# Substitutions in a minibinder against a Candida albicans lipid transfer protein

The target is the phosphatidylglycerol/phosphatidylinositol transfer protein of Candida albicans.

Target sequence: TKPIPGDSPIEVCDASEKQLLHLDEVIVTPNPPVAGQNLTFTAVGTLDKTIEEGAYVEVEVRYGFIKLIHQTYDLCEEIVKVDLQCPIKSGKQTITKNVEIPEEVPPGKYLVVARAYTKDDEYITCLTATIIFPVQ

Starting binder sequence: RRELRERRERMFREFMDEVLREGGEAFEELWQELLDKFEEQADEFDDEDIRLLYRMATEYYREYKRRYQ

In silico complex, binder last:
Amino acid sequence: TKPIPGDSPIEVCDASEKQLLHLDEVIVTPNPPVAGQNLTFTAVGTLDKTIEEGAYVEVEVRYGFIKLIHQTYDLCEEIVKVDLQCPIKSGKQTITKNVEIPEEVPPGKYLVVARAYTKDDEYITCLTATIIFPVQ
Amino acid sequence: RRELRERRERMFREFMDEVLREGGEAFEELWQELLDKFEEQADEFDDEDIRLLYRMATEYYREYKRRYQ
């Protein structure tokens, strides 16, 4: 993986592959994330190509060996949650999102991988994060 | 296959009940030991088994917090 500037647990996966999104900074507050607290995610980057309807994101979330999520989502539906809509114009993009983490999250190591693609199967980005929640 | 799943569920609950009884600092170590044990058997689990395990883990952790916080 390749680190991203900023204070966050997020890194770029599959970094040897050409990716349309180039992240300049990702900040996650608090870092590390804390169960039971809201988390603010801020990302700044540059997008090489306008993203149209039909784009998708594959998300895998694992808790140790347990695959909690392994699904493909419509990217254009999901970005509404961060106040964006398709088409996502090429050029500079900035997003900020608040995420609520439940207090009763089982302790342990969580691995998140998200791979986003255009409708024509071009790689937009691969992002991964490893998050450890201790017993509280 | 259903009988096997039910037997595994019962075994998990019995083990977690013991983990809850011991509580405190031992909880984290025993919790990791349980996860390692099920990982050794991972090939025998389908997606439904895996989701059940996570739901049960969540349930027991909630009870742990209730008892020890």

Every structure and effect described here is computed from a prediction of the interface, not measured.

Round 1. For W31V, the prediction is binding as poor as that of the starting design, which remains the parent. The substitution trades a large aromatic side chain in binder helix 2 for a small branched one. Neither design can be placed reliably on the target, so the tie says little about the value of the tryptophan.

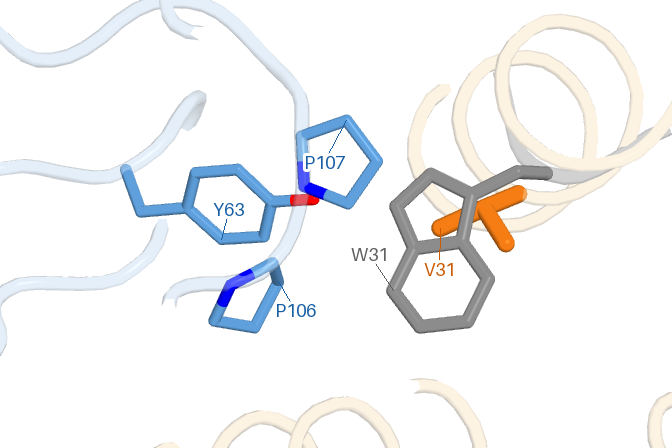
W31V beside target Tyr63, Pro106 and Pro107, with the old side chain in gray, the new one in orange and target residues in blue. Dashes in these pictures mark polar contacts in a single prediction; the text goes by what most predictions agree on, which may be fewer bonds.

Round 2. Introduced into the binder, W31I + Y54M leaves predicted affinity just as low, and the parent stays. Aromatic residues in binder helices 2 and 3 give way to hydrophobic side chains without rings, but no dependable binding arrangement emerges.

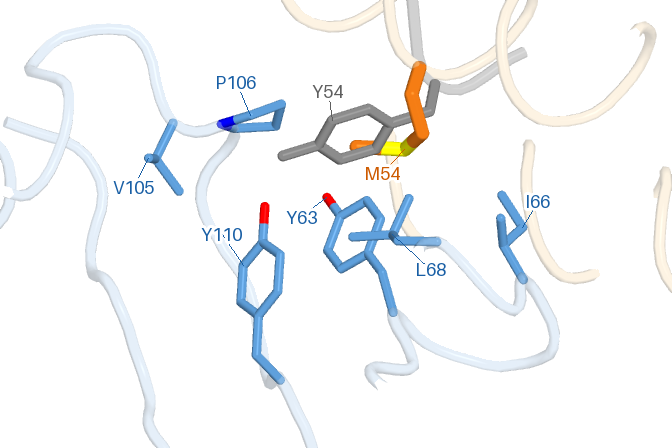
Y54M with target Tyr63, Ile66, Leu68, Pro106 and Tyr110.

Round 3. The E6R + R51Q + Y54F variant looks, in the prediction, like neither a better nor a worse binder than the parent. It reverses a charge in binder helix 1 and removes a charge and a hydroxyl from helix 3. Its position on the target is still uncertain, and none of these changes is kept.

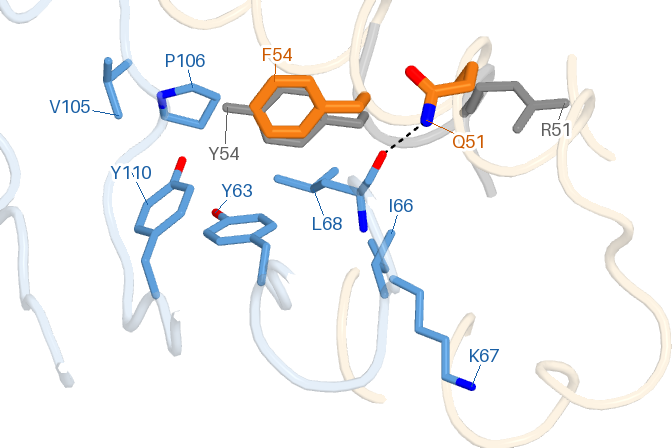
Y54F and R51Q with target Tyr63, Ile66, Lys67, Leu68 and Tyr110.

Round 4. With Y54W, expected affinity stays at the parent's poor level. Tryptophan offers a broader aromatic surface at binder position 54, yet that alone does not settle the binder onto a site. The substitution is dropped.

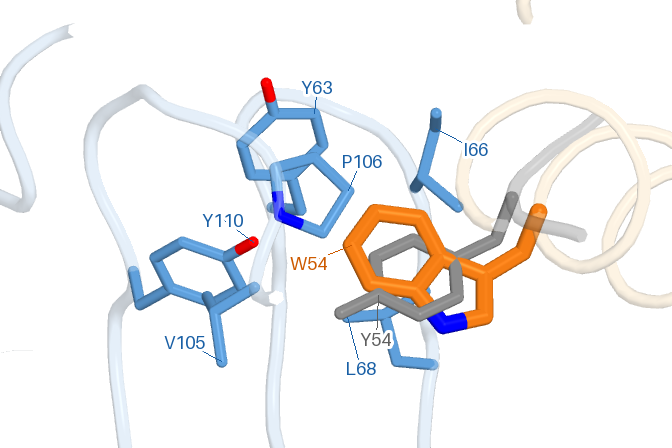
Y54W with target Tyr63, Leu68, Pro106 and Tyr110.

Round 5. According to the structural model, R10E + Y54F + T58V leaves binding as poor as before. Alongside a charge reversal in binder helix 1, helix 3 loses two hydroxyls and becomes more hydrophobic with little change in shape. There are no trustworthy contacts to interpret, and the parent stands.

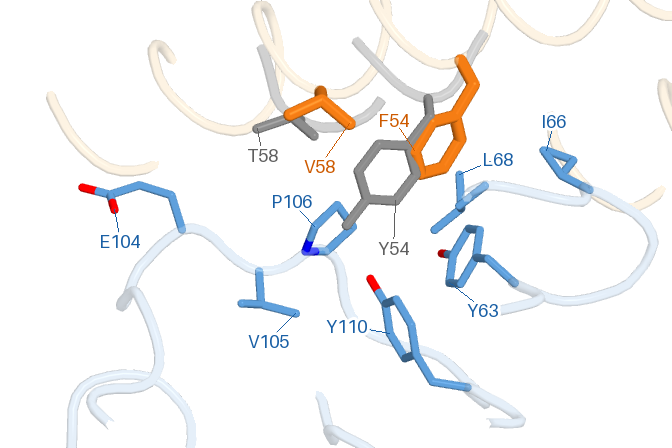
Y54F and T58V with target Tyr63, Leu68, Glu104, Pro106 and Tyr110.

Round 6. The T58L + Y61R variant's predicted binding parallels the parent's. Binder helix 3 gains a larger hydrophobic side chain and exchanges a ring for a positive charge, without finding a definite place on the target. The starting design remains the parent.

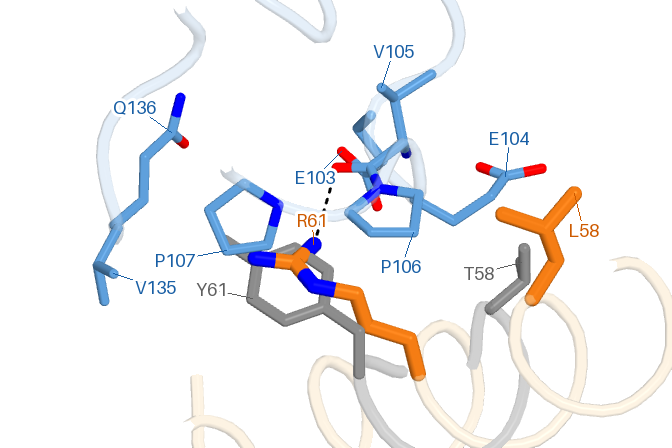
Y61R and T58L with target Glu103, Glu104, Pro106, Pro107 and Gln136.

Round 7. For I50Y, the prediction is binding greatly improved over the parent's. The binder now has a credible position, with its Tyr50, in helix 3, lying against target Phe65, Ile66 and Lys67, where a loop runs into a strand. Tyrosine reaches farther than isoleucine and lacks its branch next to the backbone, which may let it fit this patch better. Since the old isoleucine has no reliable contacts for comparison, that explanation is tentative. This variant becomes the parent.

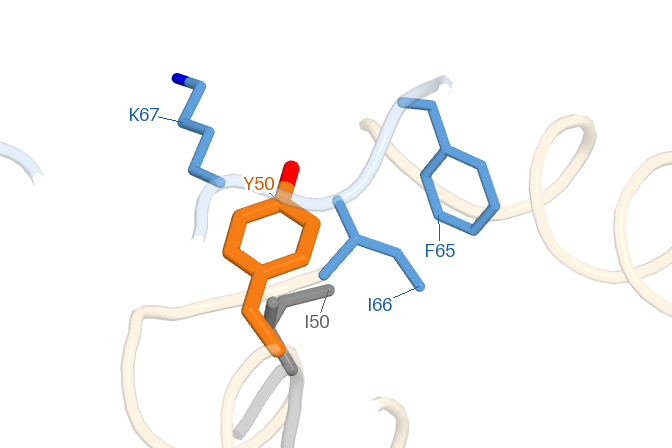
I50Y with target Phe65, Ile66 and Lys67.

Round 8. Introduced together, A42R + Y54F + K65R give a predicted affinity that is roughly conserved. Binder Phe54 keeps the tyrosine's contacts with target Tyr63, Leu68, Pro106 and Tyr110 but loses the hydrogen bond to Tyr110, suggesting that the ring matters more than the hydroxyl. Binder Arg42 touches target Phe65 as alanine does, and binder Arg65 keeps the lysine's salt bridge and backbone hydrogen bond to target Glu103 while adding packing there. Gains and losses could also be cancelling. The parent is unchanged.

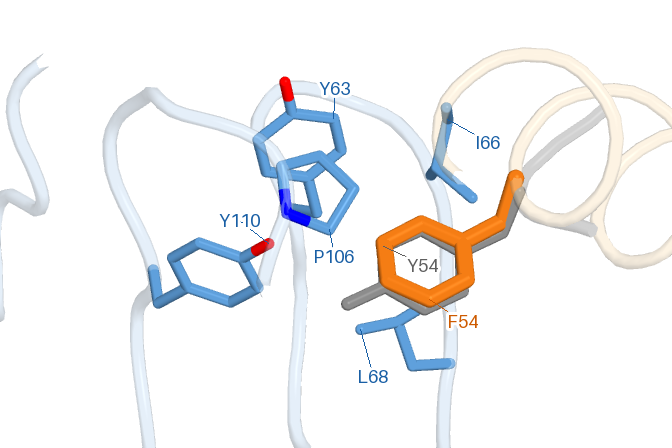
Y54F with target Tyr63, Ile66, Leu68, Pro106 and Tyr110.

Round 9. The E9I + L30D + F38L variant is predicted to bind about as well as the parent, and is set aside. Binder positions 9 and 30 make no lasting contact with the target before or after, which probably explains their tolerance of such different chemistry. In helix 2, binder Leu38 takes over the phenylalanine's contact with target Phe65, so a ring seems dispensable here, although binder Leu53 loses touch with target Phe65 and Ile66.

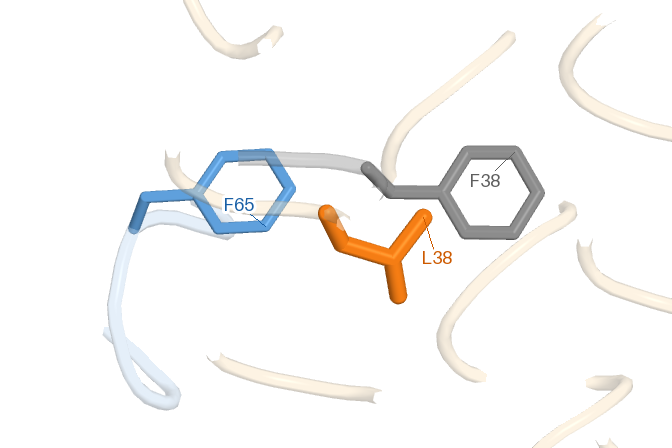
F38L with target Phe65.

Round 10. With E28A + Y50K, the parent's expected affinity is essentially retained. Binder Ala28 still meets target Val135. Binder Lys50 lies against target Phe65 and Ile66 but gives up the tyrosine's contact with Lys67. Lysine's long hydrocarbon stem may stand in for part of the ring, so position 50 apparently need not be aromatic. Neither substitution is carried forward.

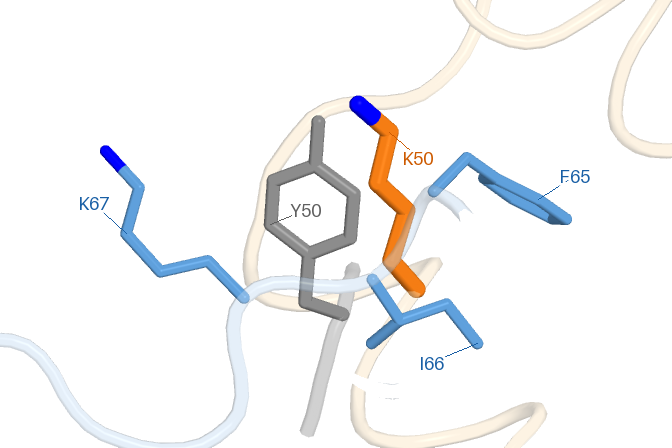
Y50K with target Phe65, Ile66 and Lys67.

Round 11. According to the structural model, E28A + K65R leaves binding largely unaffected. Binder Arg65 keeps the lysine's bonds to target Glu103 and adds a salt bridge and packing with Glu104, while binder Ala28 only grazes target Val135, against which the glutamate rests. Exposed salt bridges often yield little because water already solvates both charges well, and that may apply here. The parent stays.

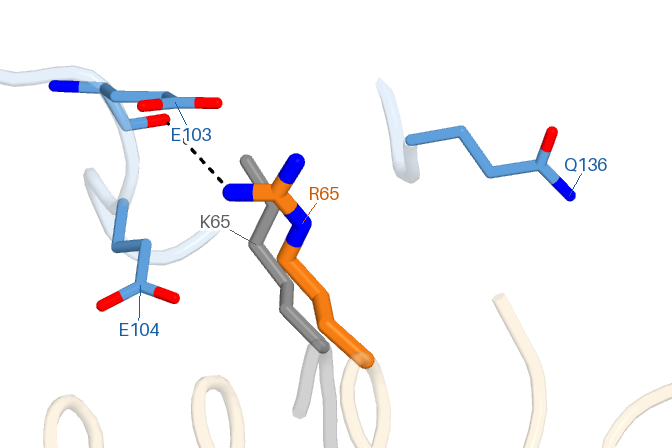
K65R with target Glu103, Glu104 and Gln136.

Round 12. The Y50Q + Y54F + A57M variant outperforms the parent in predicted binding, and replaces it. Binder Gln50 preserves the packing against target Phe65 and Ile66, and exchanges packing with Lys67 for a hydrogen bond to its backbone. Binder Phe54 lets go of target Tyr110 and picks up Ile66, while keeping Tyr63, Leu68 and Pro106. Binder Met57 reaches target Tyr63, whereas alanine merely brushes Pro106. A plausible reading is that the glutamine amide satisfies a backbone group on the target strand while phenylalanine and methionine cover the neighboring hydrophobic surface. The substitutions arrive together, so none can take the credit alone.

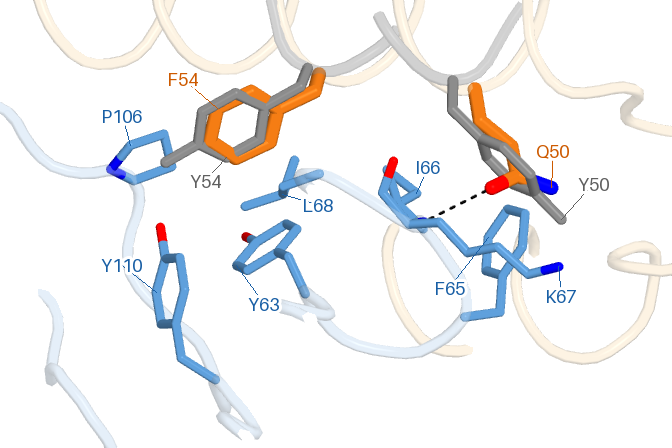
Y54F and Y50Q with target Tyr63, Phe65, Ile66, Lys67, Leu68, Pro106 and Tyr110.

Round 13. For T58L, the prediction is binding about unchanged from the parent's. Threonine and leucine at binder position 58 both rest on target Pro106, and the larger side chain finds no additional partner. Extra hydrophobic bulk seems to bring little here, and threonine is kept.

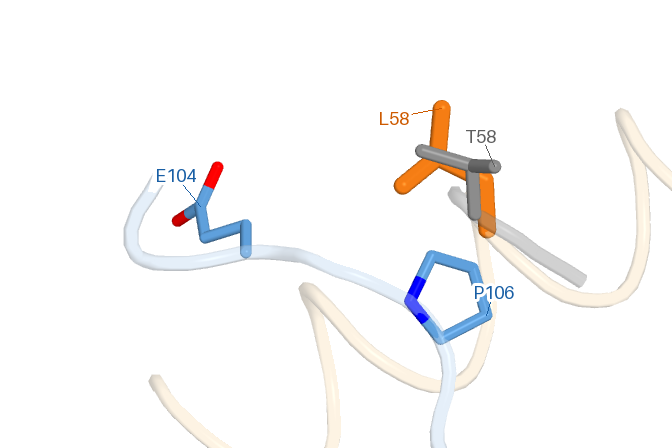
T58L with target Glu104 and Pro106.

Round 14. Introduced into the binder, V19I + Q50K + T58A compromises predicted affinity, so the parent stands. Binder position 19 has no persistent target contact in either form, and binder Ala58 still touches target Pro106. Binder Lys50 stays against target Phe65 and Ile66 but lacks glutamine's hydrogen bond to the Lys67 backbone. Nearby, binder Phe38 and Phe45 come away from target Phe65, and binder Phe54 from target Ile66. Position 50 is the likeliest cause, though this combination cannot establish that.

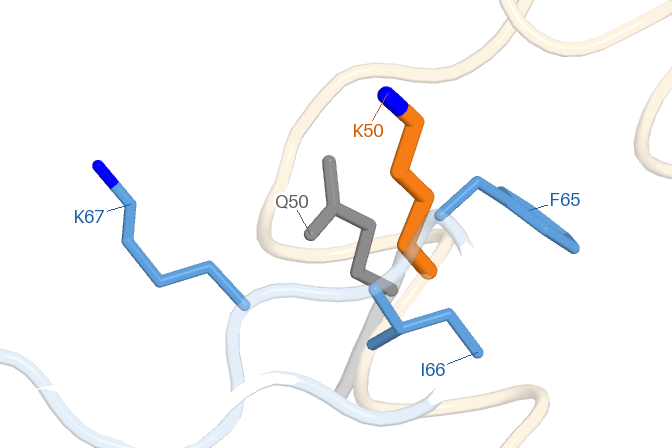
Q50K with target Phe65, Ile66 and Lys67.

Round 15. The Q50K variant looks, as modelled, like a worse binder than the parent, and is not kept. The hydrogen bond to the target Lys67 backbone disappears again, binder Phe45 and Leu53 lose target Phe65, and binder Phe54 loses target Ile66. Lysine alone is therefore enough to lower predicted binding, perhaps because glutamine's bond holds the surrounding hydrophobic residues in register. This fits round 10, where lysine is tolerated in place of a tyrosine that has no such bond to lose.

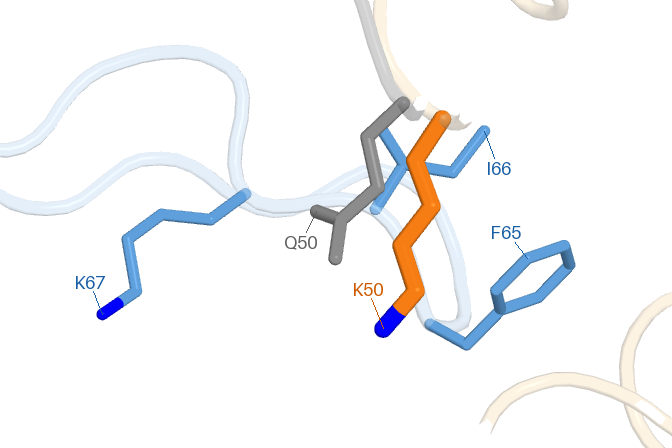
Q50K beside target Phe65, Ile66 and Lys67.

Round 16. With A42R + K65R, expected affinity improves slightly over the parent's, and both substitutions are kept. Binder Arg42 maintains the alanine's contact with target Phe65. Binder Arg65 retains the lysine's packing and salt bridge with target Glu103, and adds contact with Glu104 and a hydrogen bond to the Gln136 backbone. Binder Phe27 also meets target Val135. Arginine's broad charged tip may help span the two target loops, but neither substitution is tested alone. Both appear without benefit on an earlier parent in round 8, as does K65R in round 11, so the small gain seems to depend on context.

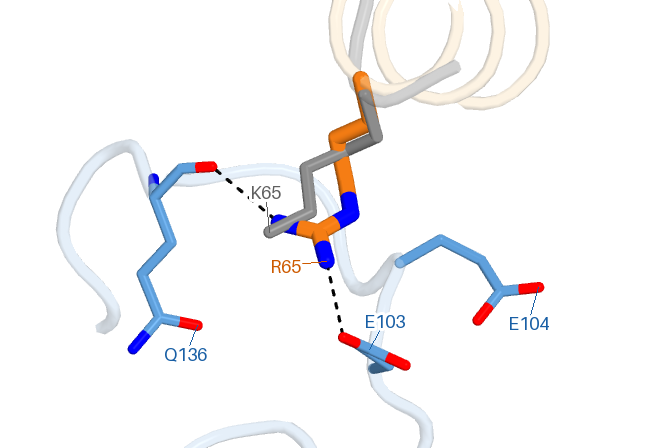
K65R beside target Glu103, Glu104 and Gln136.

The best design overall comes from round 16 and carries A42R + I50Q + Y54F + A57M + K65R relative to the start. It is predicted to bind far better than the starting design, with moderate confidence in the modelled interface.

Final binder sequence: RRELRERRERMFREFMDEVLREGGEAFEELWQELLDKFEEQRDEFDDEDQRLLFRMMTEYYREYRRRYQ

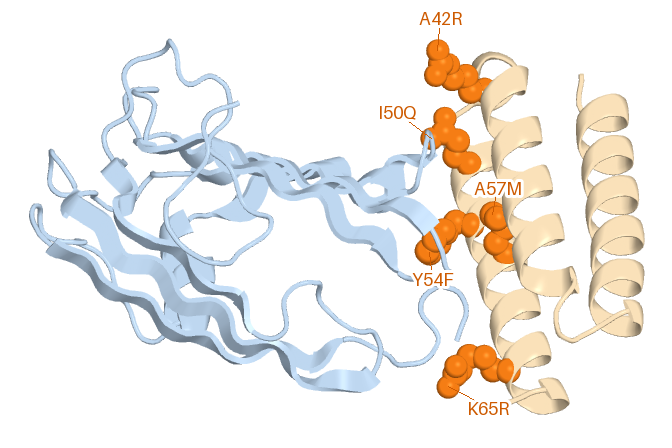
The whole final complex, with the target in pale blue, the binder in pale orange and side chains that differ from the start as orange spheres.

The predictions favor a binder that uses helices 2 and 3 to cover the target's hydrophobic surface at Tyr63, Phe65, Ile66, Leu68, Pro106 and Pro107. The clearest evidence concerns binder position 50, which calls for a side chain that lies along target Phe65 and Ile66 and preferably engages Lys67. Tyrosine is enough to establish the modelled interface, and glutamine, with its backbone hydrogen bond, serves in the best design. There it is accompanied by an aromatic ring at binder position 54 and a methionine at 57, both against target Tyr63.

The final model also places binder Trp31 and Tyr61 against target Pro106 and Pro107, and binder Phe38, Phe45 and Leu53 around target Phe65. Large hydrophobic side chains appear to suit these positions, though their individual worth is not established. At the rim, binder Arg62 and Arg65 pair with target Glu104 and Glu103 respectively, which suggests keeping positive charge there.

The predictions argue against isoleucine at binder position 50 in the starting sequence, and against exchanging its glutamine for lysine. They show little return from added bulk at binder position 58 or from changes away from the interface, such as at positions 9 and 30.